Researcher: The target is a DUF1330 domain-containing protein from Rhodobacterales, and the binder is a nanobody.

Target sequence: MKKETKMSVLVFALTTPNPNDIEALNIYIGTTKPLLEEVGAEIIQGFEISQTIVGEALPDVVTIVRYPDRAAVDRVFESTEYHALRSIRERAFLKYQIGLVLEQPSQTELNSQPPA

Starting nanobody: DVQLVESGGGLVQAGGSLRLSCAASGFISSIRYMYWGRQAPGKGREWVSFISSRGGRIAYASSVKGRFTISRDNAKNTLYLQMNNLKPEDTALYYCAKLSMITIFDARFSWGQGTQVTVSS

Modelled complex:
């Protein structure tokens, strides 16, 4: 009996909302939240950065989303709906960065993998 | 949940001044985005001024710029709006608000009950 294995993918967002354009922020949320739900993405965690201790000012909000696989990520970020948001997104956020988290093998996978 | 209570409204003659206060039931130093808004009779809500908790960003609606000054006192958990050179068109219910965003997808806008400002000609 074969066990089907799917690797979930973590995506993080580093954002600072534009406080002067709440309308754009609402449009962004109203469009993107259903896209995440449609592909089975789950918001895992959020953080507000209270202050930057070292370096350039960090964005205000960190959001971590788990997607069921890489294809789900691509379906959101390559969608017509997401691409149509470009001007809204530029109004809604002063800082906007989205990144993929490098996949980490499970502890079991690490223990079973031969050295490189 | 942080409660917001406005005070300092009243009747004032055109050209006069008022200072509005917004008392918070919790620490405002943890509230990143705070606003003053207003709603005139028969009109929609309009934002008036914004201040960030990090102190770096303040903004005003064009209709009040140069006449109104927003400030915050984190030690007293109070937001202020100093209103100078008041005009009859400034007559409105004034309310303070906060925006909470813990994730990019979850924005919650919370309002106080408001305090009435009436400017007579």
């Amino acid at each position: 009996m074969k066990k089907e294995t799917k690797m979930s993918v973590l995506v993080f967002a580093l954002t600072t909302p534009n406080p002067n354009d709440i309308e754009a922020l609402n449009i962004y949320i109203g469009t993107t939240k259903p896209l995440l739900e449609e592909v089975g993405a789950e918001i895992i965690q959020g953080f507000e950065i209270s202050q930057t201790i070292v370096g350039e000012a960090l964005p205000d909000v960190v959001t971590i989303v788990r997607y069921p696989d890489r294809a789900a990520v691509d379906r959101v970020f390559e969608s017509t709906e997401y691409h149509a948001l470009r001007s809204i997104r530029e109004r809604a956020f002063l800082k906007y960065q989205i990144g993929l988290v490098l996949e980490q093998p499970s502890q079991t996978e690490l223990n079973s993998q031969p050295p490189a | 949940d942080v409660q917001l209570v406005e005070s300092g409204g009243g009747l004032v003659q055109a050209g006069g001044s008022l200072r509005l206060s917004c008392a918070a039931s919790g620490f405002i130093s943890s509230i990143r985005y705070m606003y003053w808004g207003r709603q005139a009779p028969g009109k929609g809500r309009e934002w008036v001024s914004f201040i960030s908790s990090r102190g770096g960003r303040i903004a005003y609606a064009s209709s009040v710029k140069g006449r109104f000054t927003i400030s915050r006192d984190n030690a007293k958990n109070t937001l202020y709006l100093q209103m100078n050179n008041l005009k009859p068109e400034d007559t409105a219910l004034y309310y303070c608000a906060k925006l909470s965003m813990i994730t990019i997808f979850d924005a919650r806008f919370s309002w106080g009950q408001g305090t009435q400002v009436t400017v007579s000609s």

Where does the nanobody sit?

Modeller: Its CDR3 lies between the target's helical stretch from I22 to L36 and strands carrying T15, I43 and T63. CDR1 and CDR2 meet the region around target P19 and D60. Numbering is sequential along each chain, and mutations are always the binder's. All structures and effects here are computed predictions, with no binding measurements behind them.

Researcher: What does I104M+R108S do?

Modeller: Binder I104 rests against target T15, Y28, T63, F93 and Y96, while R108 has no lasting contact. Computed binding goes up, making this mutant the parent sequence. M104 keeps the same neighbours, S108 stays free, and binder D106 gains a salt bridge to target K33. That bridge or methionine's flexibility may help.

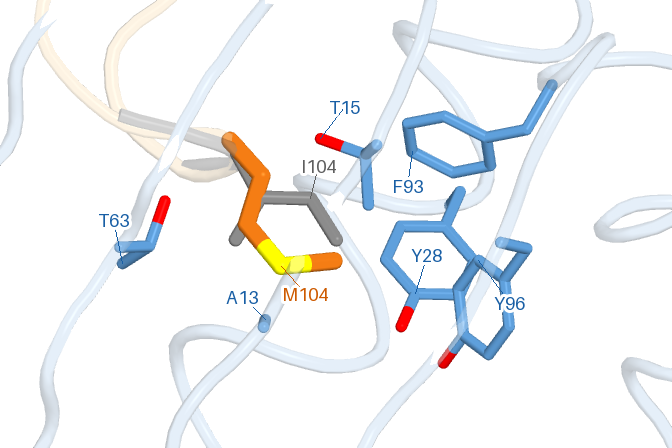
I104M beside target T15, Y28, T63, F93 and Y96, with the old side chain gray, the new one orange and target residues blue. Only one of the repeated predictions is pictured each time, with dashes for its possible hydrogen bonds; the discussion ignores those that don't recur across predictions.

Researcher: And Y35N+F50L+R54N?

Modeller: Binder Y35 and F50 lie against target P19, and R54 grazes target S50. Computed binding goes down. The mutant cannot be placed reliably, so its contacts are unknown, though losing aromatic rings beside proline is a plausible cost.

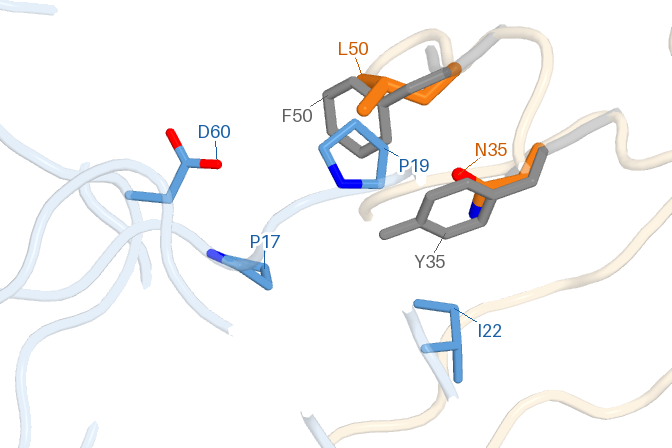
Y35N+F50L laid onto the parent's pose, near target P17, P19, I22 and D60.

Researcher: What about G55D+A107L?

Modeller: Binder G55 has no stable partner, and A107 just reaches target L25 and I29. This pair raises computed binding and is carried forward. L107 settles against target I29. D55 stays free, but binder R54 gains a salt bridge to target D60 and a hydrogen bond to the backbone of target L58. Either region could be responsible.

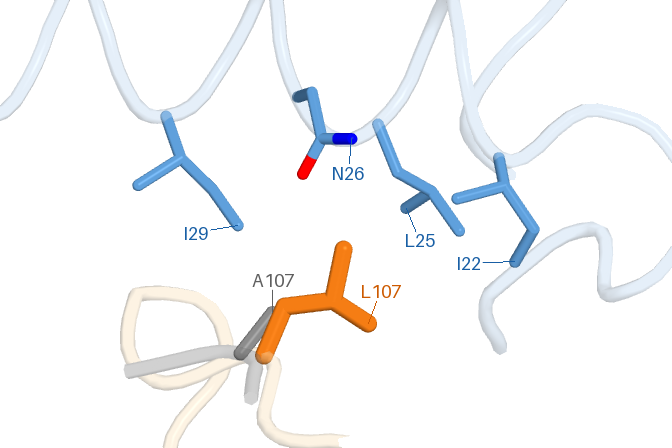
A107L beside target I22, L25, N26 and I29.

Researcher: How does R57S+L99M+I102R fare?

Modeller: Binder R57 brushes target P19 and L94, and L99 brushes target I22. I102 meets target G46 and shares a backbone hydrogen bond with target F47. Computed binding goes up, so this becomes the parent sequence. S57 makes no lasting contact, and M99 and R102 make only faint ones, leaving the gain unexplained.

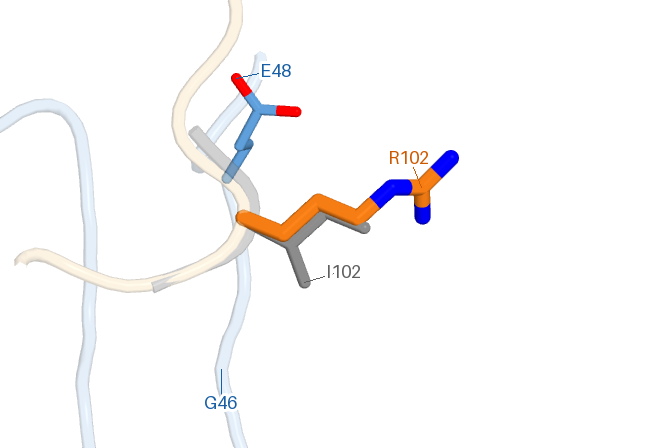
I102R beside target G46 and E48.

Researcher: What happens with R54K+M99F+M104I+L107F?

Modeller: Binder R54 touches target T16 and pairs with D60, M104 fills the pocket by target Y28, and M99 and L107 skim the area around target I22. Computed binding drops sharply. K54 keeps the bridge, I104 keeps the pocket contacts, and both phenylalanines press against the helix. However, binder Y35 loses its hydrogen bond to target P19, R32 its bridge to target E48, and T103 its contact with target I43. The added bulk may displace them.

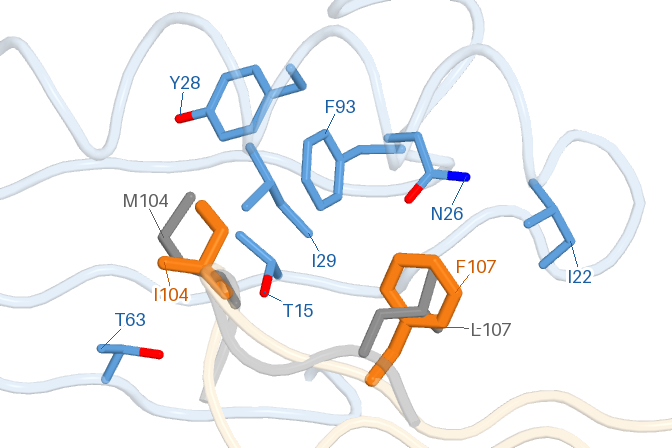
M104I+L107F among target T15, I22, N26, Y28, I29, T63 and F93.

Researcher: And Y33V+Y35F?

Modeller: Binder Y33 touches target P19 and hydrogen-bonds to target D60, while Y35 bonds to the P19 backbone. Computed binding falls. V33 still meets that proline and F35 grazes it, but both hydrogen bonds vanish, suggesting that at least one hydroxyl matters.

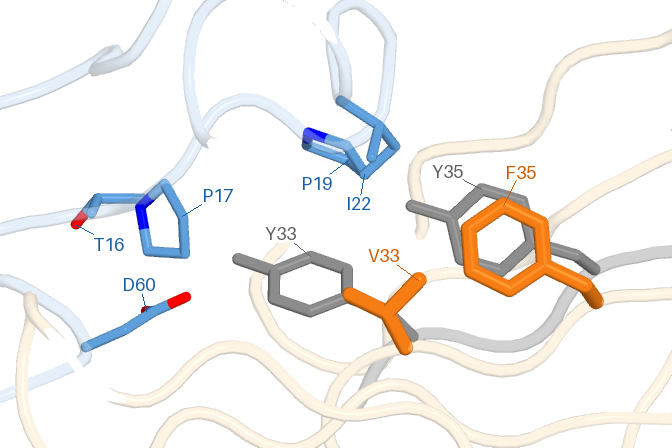
Y33V+Y35F near target P17, P19, I22 and D60.

Researcher: What of Y35F+M104F+F105S?

Modeller: Binder Y35 holds that backbone bond, M104 occupies its pocket, and F105 lies against target K33, L36, I43 and T63. There is a large fall in computed binding. F35 disengages, F104 shifts toward target L36, I43 and V65, and S105 makes only glancing contacts. Serine probably covers this largely hydrophobic patch poorly, though its effect is not isolated.

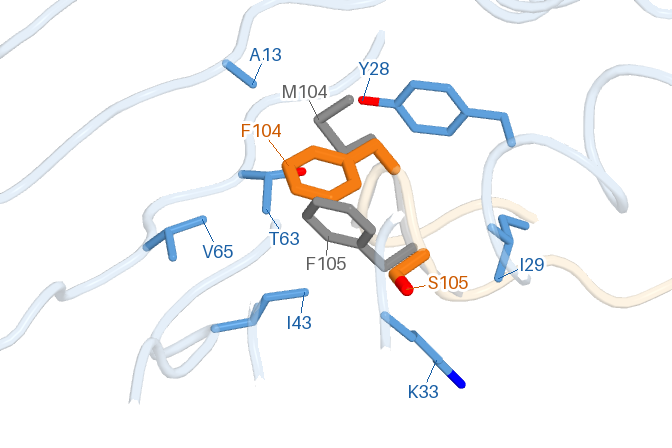
M104F+F105S among target Y28, K33, I43, T63 and V65.

Researcher: How about R32T+F105W?

Modeller: Binder R32 forms salt bridges with target E48 and D60 and bonds to the backbone of target I49. F105 covers the patch around target L36. Computed binding goes down. T32 loses those interactions, while W105 reaches further and hydrogen-bonds to the target's T32. Broader contact evidently does not guarantee a better prediction.

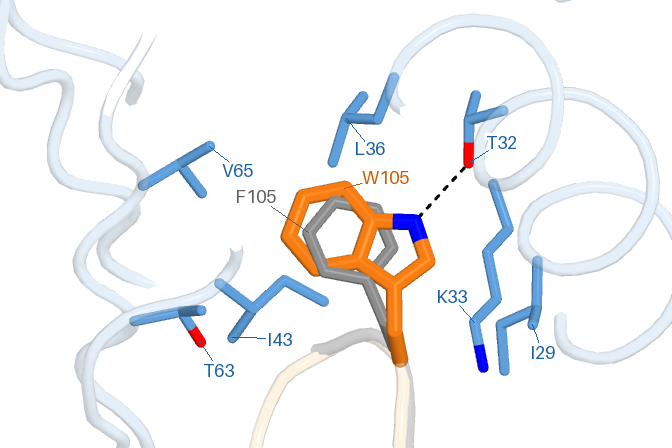
F105W among target I29, T32, K33, L36 and I43.

Researcher: And R32A+R54K+M104I+F105Y?

Modeller: Both binder arginines pair with target D60, while M104 and F105 flank target T63. Computed binding is lower here. A32 disengages, K54 makes only light contact, I104 retains the pocket, and Y105 loses target K33. Weaker charge pairing or a hydroxyl in hydrophobic surroundings could contribute.

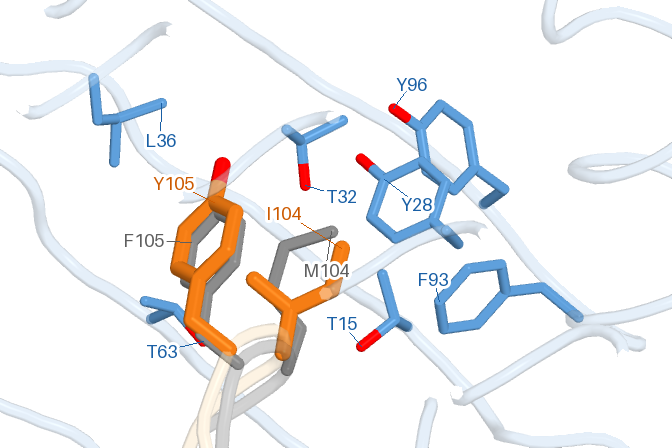
M104I+F105Y among target T15, Y28, L36, T63 and F93.

Researcher: What does R32Y+R102N do?

Modeller: Binder R32 bridges to target E48 and D60, and R102 skims the strands around target F47 and V61. Computed binding is essentially unchanged, and the parent sequence stays. Y32 only grazes target E48, but binder N102, M101 and R54 gain hydrogen bonds to target F47, E48 and I49 respectively, perhaps offsetting the lost bridges.

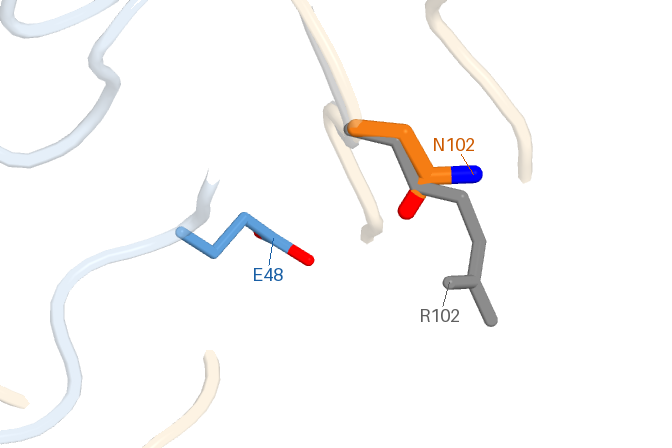
R102N beside target E48.

Researcher: And Y35S+F50P+A59V?

Modeller: Binder Y35 bonds to target P19, F50 covers target P19 and N20, and A59 just reaches N20. This mutant lowers computed binding. S35 loses contact, while P50 and V59 touch only lightly, again suggesting that this target loop favors aromatic partners.

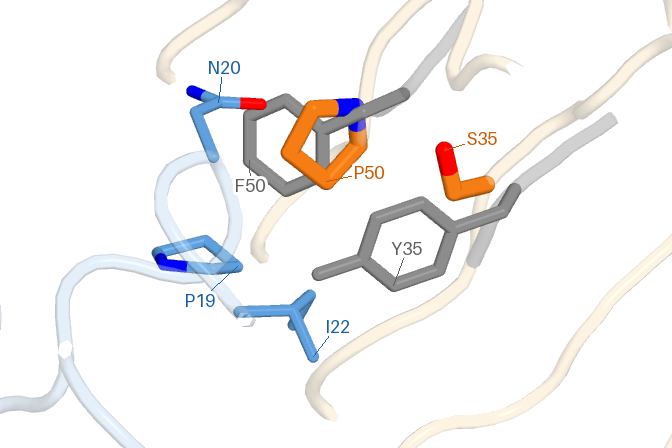
Y35S+F50P near target P19, N20 and I22.

Researcher: What about R32A+L107P?

Modeller: Binder R32 pairs with target E48 and D60, and L107 skims the target helix. Computed binding declines. A32 disengages and P107 meets target I29. Binder M101 gains a backbone bond to target E48, but M104 loses target Y96. Proline's rigid backbone may distort CDR3.

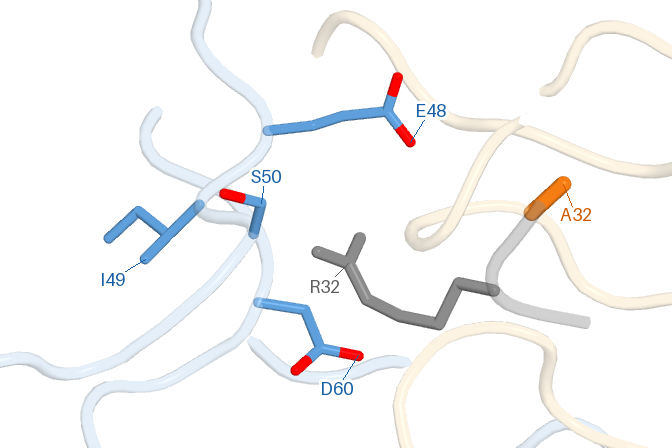
R32A near target E48, I49, S50 and D60.

Researcher: How does R102M+L107R fare?

Modeller: Binder R102 lightly contacts the strands around target F47, and L107 brushes target I22, L25, N26 and I29. Computed binding goes down steeply. M102 gains a backbone bond with target F47 and touches E48, while R107 hydrogen-bonds to target N26. Placing a charge on that mostly hydrophobic helix face may outweigh these gains.

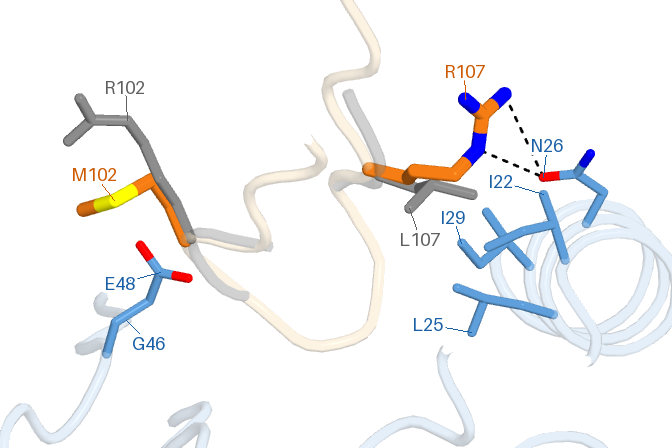
R102M+L107R near target I22, L25, N26, I29, G46 and E48.

Researcher: And M101H+R102A?

Modeller: Binder M101 nestles against target P17 and L25, while R102 grazes the strands. Computed binding decreases. H101 trades target L25 for V61, and A102 brushes target G46 and F47. A polar ring may suit this space less well than methionine.

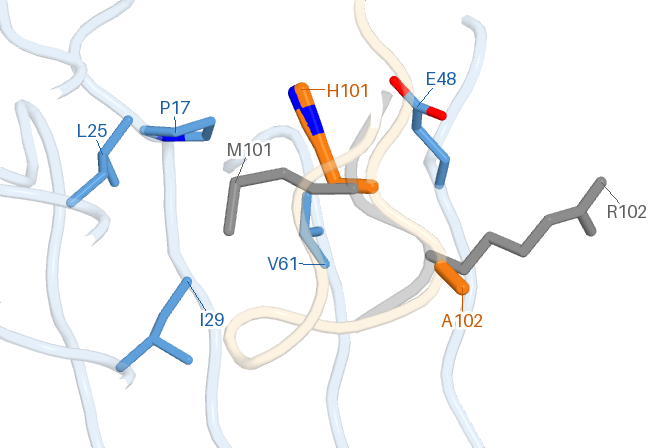
M101H+R102A near target P17, L25, E48 and V61.

Researcher: What happens with Y35E+M101R+M104L+F105Y?

Modeller: Binder Y35 bonds to target P19, M101 meets target P17 and L25, and M104 and F105 flank target T63. Computed binding plunges. No dependable pose emerges, so it is only a guess that the new charges suit these nonpolar surfaces badly.

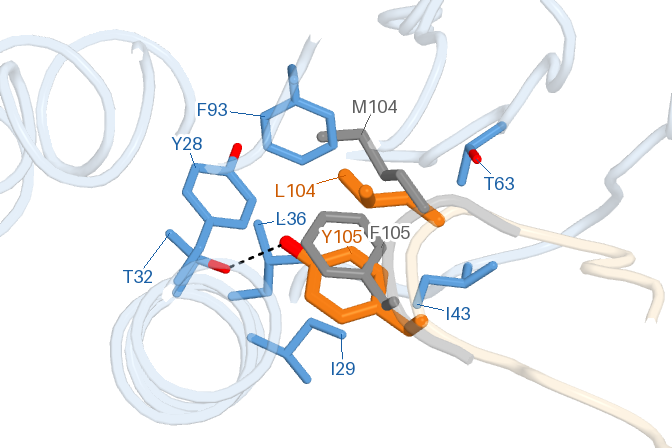
M104L+F105Y with target Y28, L36, I43, T63 and F93.

Researcher: How about F50Y+M104V?

Modeller: Binder F50 covers target P19 and N20, and M104 fills its pocket. Computed binding holds about level, so neither mutation is kept. Y50 preserves the loop contacts. V104 loses target Y28 and Y96 but keeps its backbone bond to target T63, suggesting some tolerance for a smaller side chain.

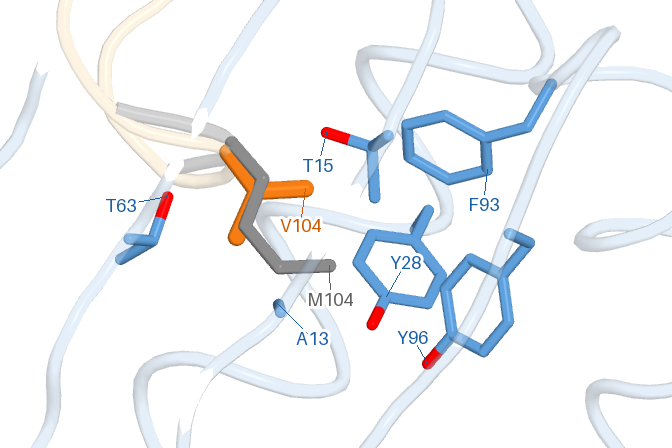
M104V beside target T15, Y28, T63, F93 and Y96.

Researcher: And S29F+R32A+S53N+R54K?

Modeller: Binder S29 and S53 lack stable partners, R32 bridges to target E48 and D60, and R54 contacts target T16 and D60. Computed binding goes up, and all four mutations are kept. F29, A32 and N53 make no lasting contact, while K54 retains the bridge to target D60. Binder I31 now meets target S50, and M101 gains a backbone bond to target E48. The loops may settle differently, but no single mutation can be credited.

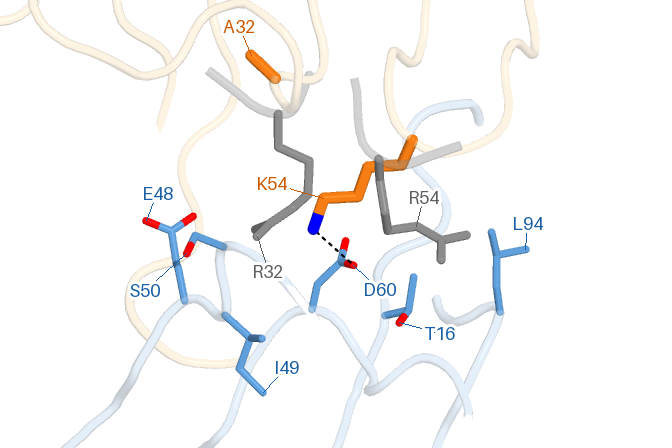
R32A+R54K near target T16, E48, S50 and D60.

Researcher: Which design comes out best overall?

Modeller: That mutant does, with a confidently predicted interface and computed binding far above the start.

Final nanobody: DVQLVESGGGLVQAGGSLRLSCAASGFIFSIAYMYWGRQAPGKGREWVSFISNKDGSIAYASSVKGRFTISRDNAKNTLYLQMNNLKPEDTALYYCAKMSMRTMFDLSFSWGQGTQVTVSS

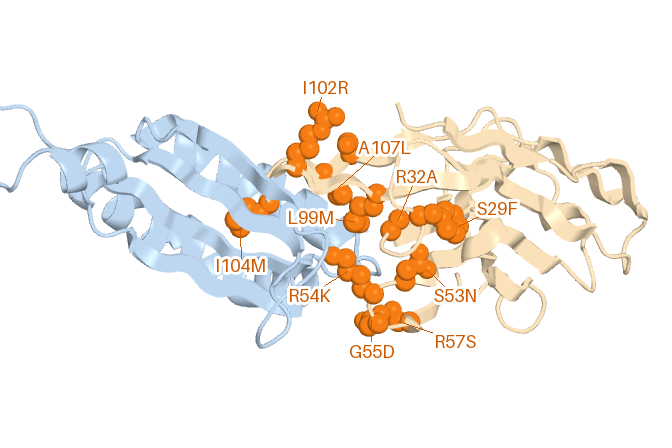
The final complex, with the target pale blue, the binder pale orange and side chains that differ from the start as orange spheres.

Researcher: So what does this target want from a binder?

Modeller: The predictions favor a hydrophobic CDR3. Binder M101 lies against target P17 and L25, M104 fills the pocket and bonds through its backbone to target T63, and F105 covers target L36 and I43. Binder L107 and F109 line the helix. Around target P19, the predictions favor tyrosines at binder positions 33 and 35 and an aromatic ring at 50. A positive side chain at binder 54 pairs with target D60, whereas binder R32 can be dispensable.

Since mutations always come in groups, the cautions are inferences. The predictions disfavor replacing binder Y35 or F105, putting polar or charged residues at 101, placing arginine or proline at 107, and crowding the helix with phenylalanines at both 99 and 107.